The target is the molybdopterin synthase sulfur carrier subunit from Actinomycetes.

Target sequence: MQVIRVHYWAAARSAAGVAEEDVDVPGPVTLADLRADLVRRHPESDRLADVIKVCSVVIGDRPVSSSDPGSVLVEPGDTVEFLPPFAGG

Starting antibody Fv, with heavy (HC) and light (LC) chains each numbered sequentially: VH: QVQLVQSGAEVKKPGSSVKVSCKASGYNFTEHFMSWVRQAPGQGLEYLGIIWARLSFTNYNEKFKGRVTITADKSTSTAYMELSSLRSEDTAVYYCARHPDAQETDDYGIDVWGQGTMVTVSS VL: DVVMTQSPLSLPVTLGQPASISCRSSQSLVSSNGDNYLYWFQQRPGQSPRRLIYKASNLASGVPDRFSGSGSGTDFTLKISRVEAEDVGVYYCMQTEVEPFTFGQGTKLEIK

This is the structural model for those sequences.
Amino acid sequence: MQVIRVHYWAAARSAAGVAEEDVDVPGPVTLADLRADLVRRHPESDRLADVIKVCSVVIGDRPVSSSDPGSVLVEPGDTVEFLPPFAGG
Amino acid sequence: QVQLVQSGAEVKKPGSSVKVSCKASGYNFTEHFMSWVRQAPGQGLEYLGIIWARLSFTNYNEKFKGRVTITADKSTSTAYMELSSLRSEDTAVYYCARHPDAQETDDYGIDVWGQGTMVTVSS
Amino acid sequence: DVVMTQSPLSLPVTLGQPASISCRSSQSLVSSNGDNYLYWFQQRPGQSPRRLIYKASNLASGVPDRFSGSGSGTDFTLKISRVEAEDVGVYYCMQTEVEPFTFGQGTKLEIK
């Protein structure tokens, strides 16, 4: 099974309506494509697209430092963490 | 029961560093943010910074950014705050402070405080 | 930084009477989700602070219901309906809408 695990924290969890979900993928995907897919999976949320844009992202144990999500690869078996800022905002 | 137990009081000379520990128990250490707050004698409370121990994400009050380092050891459920280039104005009680579970709520306040660690900086 | 201003700074109260403490912020504390990220803490003499009220108006677990919080935006109030001897201490408001988190100066409550 080729699966990416997604964990939502704080305001991202509130926006997504779940703390975590599994995304079935045919192979590696870009972070940009993963974000787009996550937004499509939650059509009732009007906040998720905006919140996810400002999140810090960690894949496995490595923080994503690139400003271009189209250049960041997520592999099957990875866990992706979305952490919004530590404050309300 | 949730507890935050801090290391003992310290007396330091100006220009040195201090590292205060905060051992957490009774909850899942990696699910909660932990901040550090200090209180100079007879004064109010001042925020230093925050860590998410799960991924070691931190942010610091800009006032202290060059001097404060916050770390965590997941294996011992212990957070640390190190303040360098100490001055007499840094004499204070230093608190670790837990925030609510980041996966359960979007409550960004403090819900549990450690007992405090007195750090005295004098020549 | 968001400036938090408490009033009064010293509050002598007769035992059994009500008390009211004001906290004002230099900018709105209403977040994009509609919540007010304003908190109240009690610090008894010689003790660590203790959470009383979270998100402006919610009573924290284990806190007596004689405590209440109200307000929105930039103006907030902590009320104690009947002051008891154990309420002596310093009360702080804190905001977490914007980093750095900031506190009011504190209000010292005393029994007169």

All structures and binding outcomes here are computed rather than measured.

For the first candidate, LC Y37R, we'd expect weaker binding than for the starting design, our initial baseline. This CDR-L1 tyrosine rests against G88 in the target's C-terminal tail, and with arginine the complex cannot be modelled reliably. Glycine leaves its backbone exposed, so a flat ring probably makes a better partner than a flexible, charged chain. The tyrosine stays.

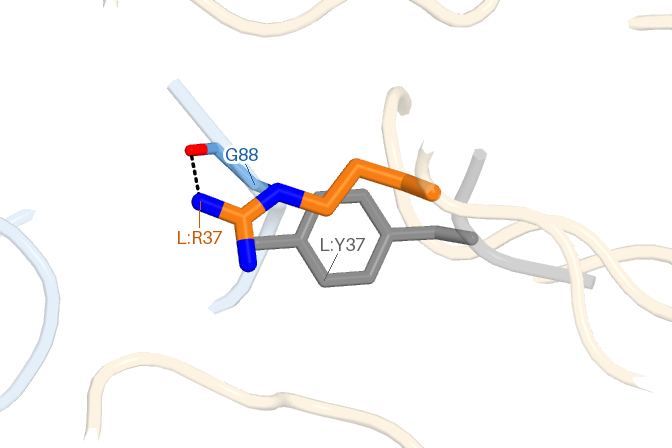
LC Y37R beside target G88, with the old side chain gray, the new one orange and the target blue. Throughout, dashed lines are the polar contacts of just the one model drawn; the description keeps to bonds found in a majority of the models.

With HC Q103W in place, the binder is predicted to match the baseline. In CDR-H3, the glutamine lies against target W9 and hydrogen-bonds through its backbone to target R13. Tryptophan preserves both interactions and adds packing with target H7, R13 and A19. Touching more surface brings no evident benefit here, and the change is set aside.

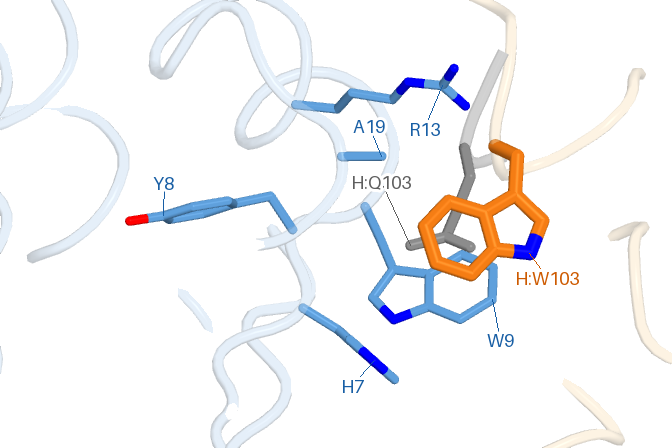
HC Q103W with target H7, Y8, W9, R13 and A19.

According to the structural model, HC T30I/LC E99R decreases binding to the target. HC T30 in CDR-H1 has no lasting contact with the target, while LC E99 in CDR-L3 leans on target F86. The candidate has no dependable placement. The charge reversal is the likelier cause, since it lies at the interface, but the effects cannot be separated. Neither change is kept.

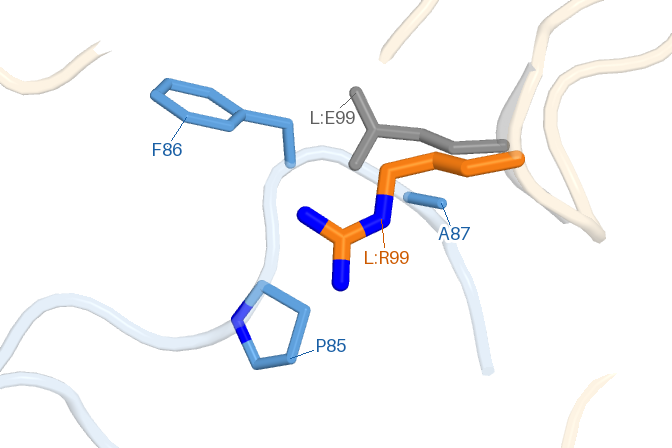
LC E99R, overlaid on the earlier design's pose, with target P85, F86 and A87.

The binder bearing HC Y108F is expected to perform like the baseline. This CDR-H3 tyrosine sits among target A10, F86, A87 and G88, and hydrogen-bonds to the backbone of target A11. Phenylalanine gives up that bond and the F86 contact, yet fits against target A10, A11, A87 and G88. The hydroxyl therefore seems dispensable, though removing it gains nothing and the baseline stands.

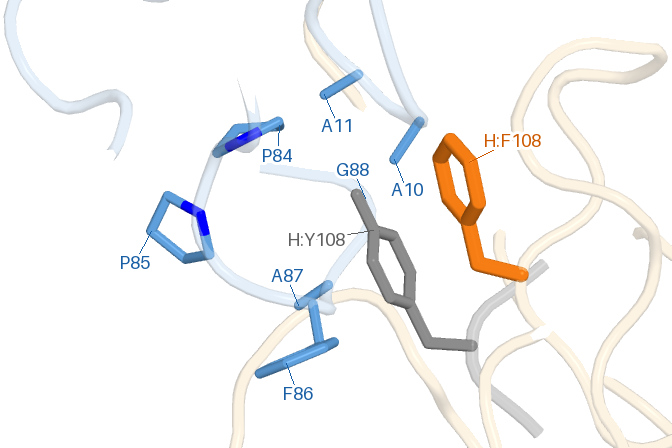
HC Y108F with target A10, A11 and P84 through G88.

With LC F101I, the modelled binder holds the target less firmly. The CDR-L3 phenylalanine supports target F86 and A87, whereas the isoleucine candidate yields no trustworthy structure from which to read contacts. A smaller, branched side chain plausibly cannot replace the broad ring as a platform for the tail. Phenylalanine is retained.

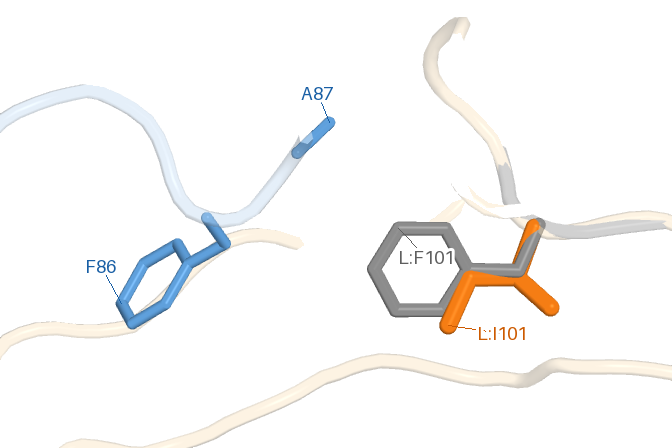
LC F101I, overlaid on the earlier design's pose, with target F86 and A87.

For the HC L55F candidate, we'd expect binding to be much stronger than the baseline's. The CDR-H2 leucine touches V58 and E81 on the target's strands, while phenylalanine meets target W9, E81 and L83. Elsewhere, HC D106 gains contact with target A11, HC F33 loses target L83, and HC R54 loses its salt bridge to target E81. The larger ring may cover the hydrophobic patch around target W9 and L83 well enough to outweigh those losses. This becomes the baseline.

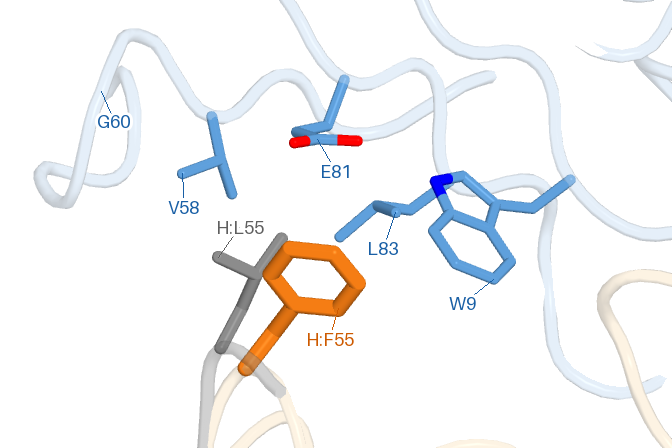
HC L55F with target W9, V58, G60, E81 and L83.

With LC E97F in place, predicted binding is level with the baseline. Both residues at this CDR-L3 position touch target G89 and form a backbone-to-backbone hydrogen bond with it. Glutamate's additional bond to G89 disappears, as do bonds from LC S31 to target G88 and G89 and from the LC S32 backbone to G89. The surviving main-chain interaction may explain the tolerance. The change is not adopted.

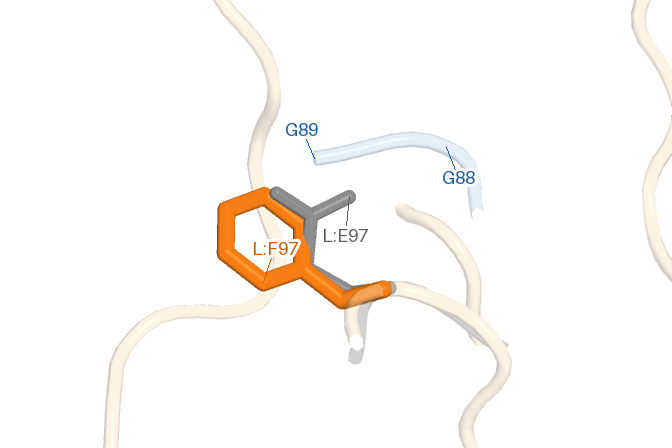
LC E97F with target G88 and G89.

According to the structural model, HC F55Y leaves binding essentially unaffected. Tyrosine trades phenylalanine's contacts with target W9 and L83 for target V58 and D61. It stays against target E81 and adds a hydrogen bond to it, while HC R54 recovers its salt bridge to the same residue. The polar gains perhaps only offset the lost hydrophobic packing, and phenylalanine stays.

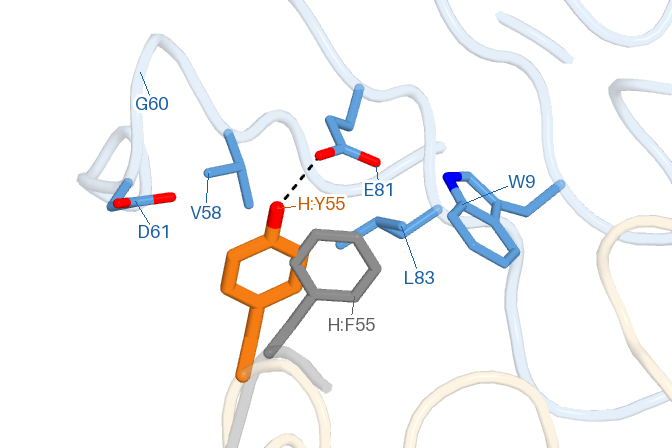
HC F55Y with target W9, V58, D61, E81 and L83.

The binder bearing HC F57M/Q103R is predicted to outperform the baseline. In CDR-H2, HC F57 touches target S56 and F86, whereas methionine lies against target L83 and F86, a nonpolar surface that may suit its flexible chain. In CDR-H3, arginine keeps glutamine's contact with target W9 and its backbone hydrogen bond to target R13. Neither change is tested alone, so the credit belongs to the pair, and both enter the baseline.

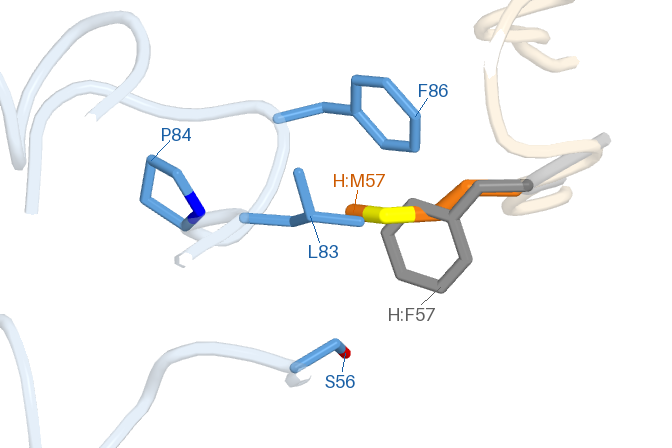
HC F57M with target S56, L83, P84 and F86.

With HC W52L, the binder is computed to hold the target more firmly. The CDR-H2 tryptophan spans target W9, L83 and F86, and leucine keeps W9 and F86. Although HC M57 loses target F86, HC F33 now reaches target A10, HC A102 meets target W9, and HC R103 meets target H7. Removing bulk may let the surrounding loops settle more closely. Leucine is carried forward.

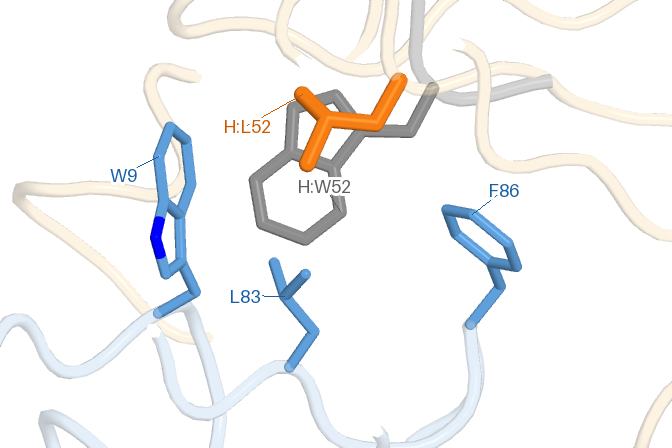
HC W52L with target W9, L83 and F86.

For HC L52F/Y108M, we'd expect binding on par with the baseline. HC F52 adds target L83 to leucine's contacts. HC M108 keeps only target F86 and A87, giving up tyrosine's wider packing and its hydrogen bonds to the backbone of target A11 and P85. Around them, HC E31, F33 and D106 gain target W9, L83 and A11, respectively, while HC F55 loses target W9 and L83, and HC R103 loses a bond to the target Y8 backbone. Gains and losses may cancel, and neither change is kept.

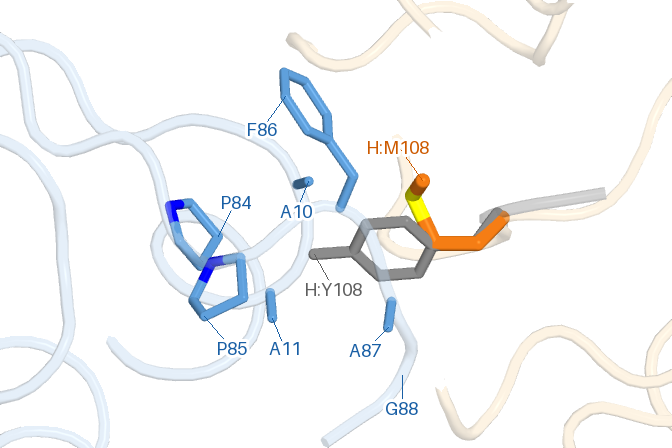
HC Y108M with target A10, A11 and P84 through G88.

With HC T105S in place, the modelled binder appears to match the baseline. Threonine and serine alike only graze target A10 and R13 from CDR-H3, so the methyl group that distinguishes them probably contributes little. Threonine remains.

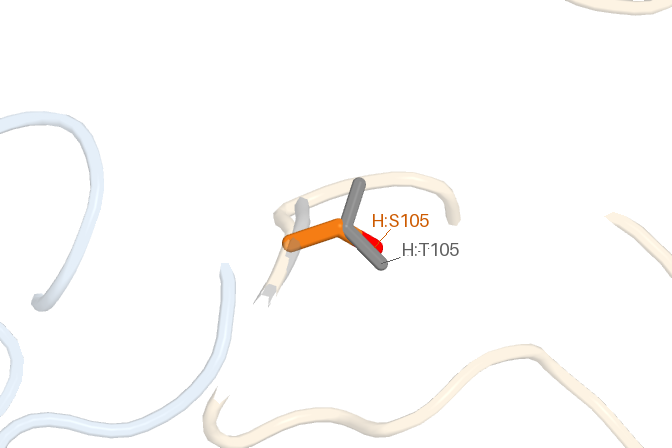
HC T105S, with no target residue near enough to be drawn.

According to the structural model, LC E99V makes no appreciable difference to binding. Valine rests against target F86 just as glutamate does, suggesting that this position supplies nonpolar contact and does not need a negative charge. That need not mean it accepts the long, positive arginine tried earlier in a pair. The baseline keeps glutamate.

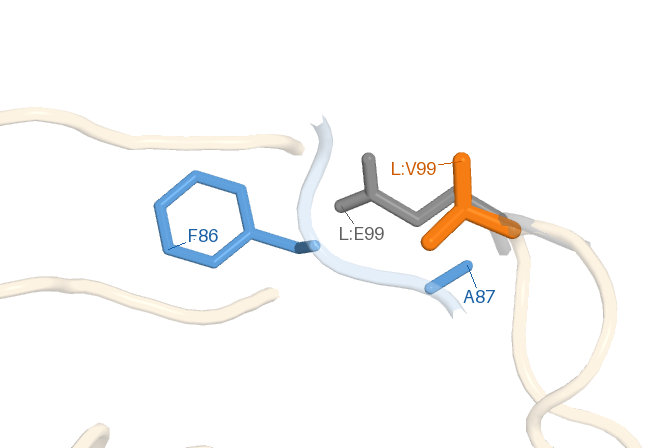
LC E99V with target F86 and A87.

The binder bearing LC E97Q is expected to perform like the baseline. Glutamine reproduces glutamate's packing and hydrogen bonds with target G89, although LC S32 loses a bond to that residue. Together with the phenylalanine result, this suggests that backbone placement matters more here than side-chain charge. The change is left out.

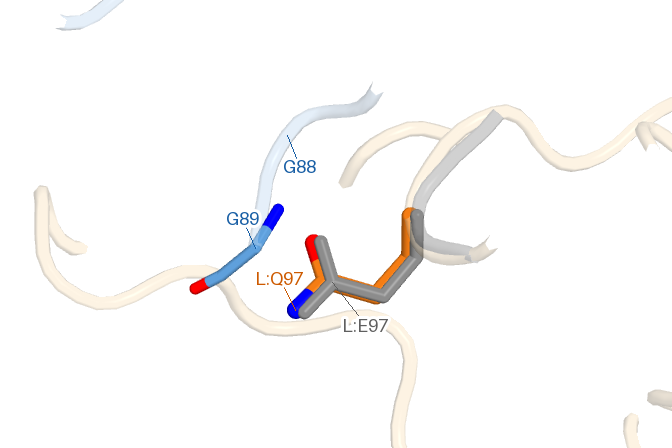
LC E97Q with target G88 and G89.

With HC L52N, the binder is predicted to hold the target about as firmly as the baseline does. Asparagine keeps leucine's contact with target F86 but loses target W9, which HC F33 picks up. That compensation may be why a small polar residue is tolerated, and it fits the idea that leucine's advantage over tryptophan comes from reduced bulk. Leucine stays.

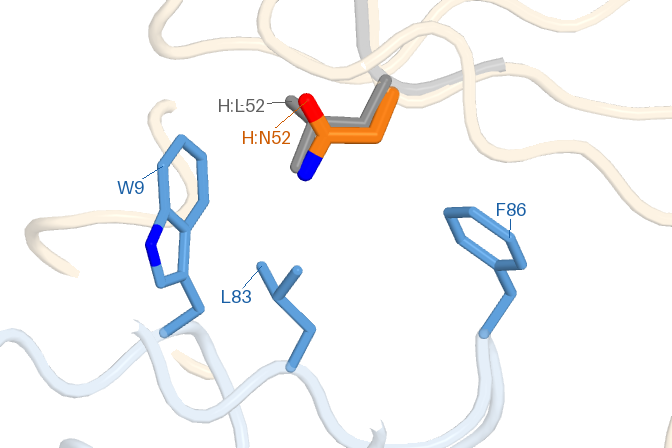
HC L52N with target W9, L83 and F86.

The best design of the series carries HC W52L/L55F/F57M/Q103R. It is predicted to bind far better than the starting design, and its interface is modelled with confidence.

Final sequence: VH: QVQLVQSGAEVKKPGSSVKVSCKASGYNFTEHFMSWVRQAPGQGLEYLGIILARFSMTNYNEKFKGRVTITADKSTSTAYMELSSLRSEDTAVYYCARHPDARETDDYGIDVWGQGTMVTVSS VL: DVVMTQSPLSLPVTLGQPASISCRSSQSLVSSNGDNYLYWFQQRPGQSPRRLIYKASNLASGVPDRFSGSGSGTDFTLKISRVEAEDVGVYYCMQTEVEPFTFGQGTKLEIK

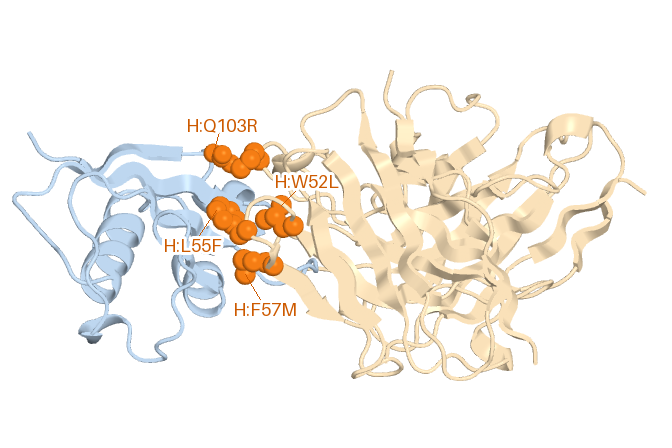
The whole final complex, with the target pale blue, the binder pale orange and the side chains that differ from the start as orange spheres.

The predictions favor a binder that covers the target's hydrophobic W9, L83 and F86 with well-fitted CDR-H2 side chains. HC 55 does best with an aromatic ring, either phenylalanine or tyrosine. HC 52 prefers something smaller than tryptophan, with leucine and asparagine comparable. Methionine at HC 57 and arginine at HC 103 are favored as a pair. In the final model, the methionine touches target L83, while the arginine lies against target H7 and W9 and forms a salt bridge with target E20.

The predictions also favor cradling the target's tail, F86 through G89, with aromatic rings and hydrogen bonds to its backbone. LC Y37, LC F101 and HC Y108 supply rings, and LC S31, S32, T96 and E97 supply bonds. There is latitude for phenylalanine at HC 108, serine at HC 105, glutamine or phenylalanine at LC 97, and valine at LC 99, though none brings a predicted gain. The changes to avoid are arginine at LC 37, isoleucine at LC 101, and the combination HC T30I/LC E99R.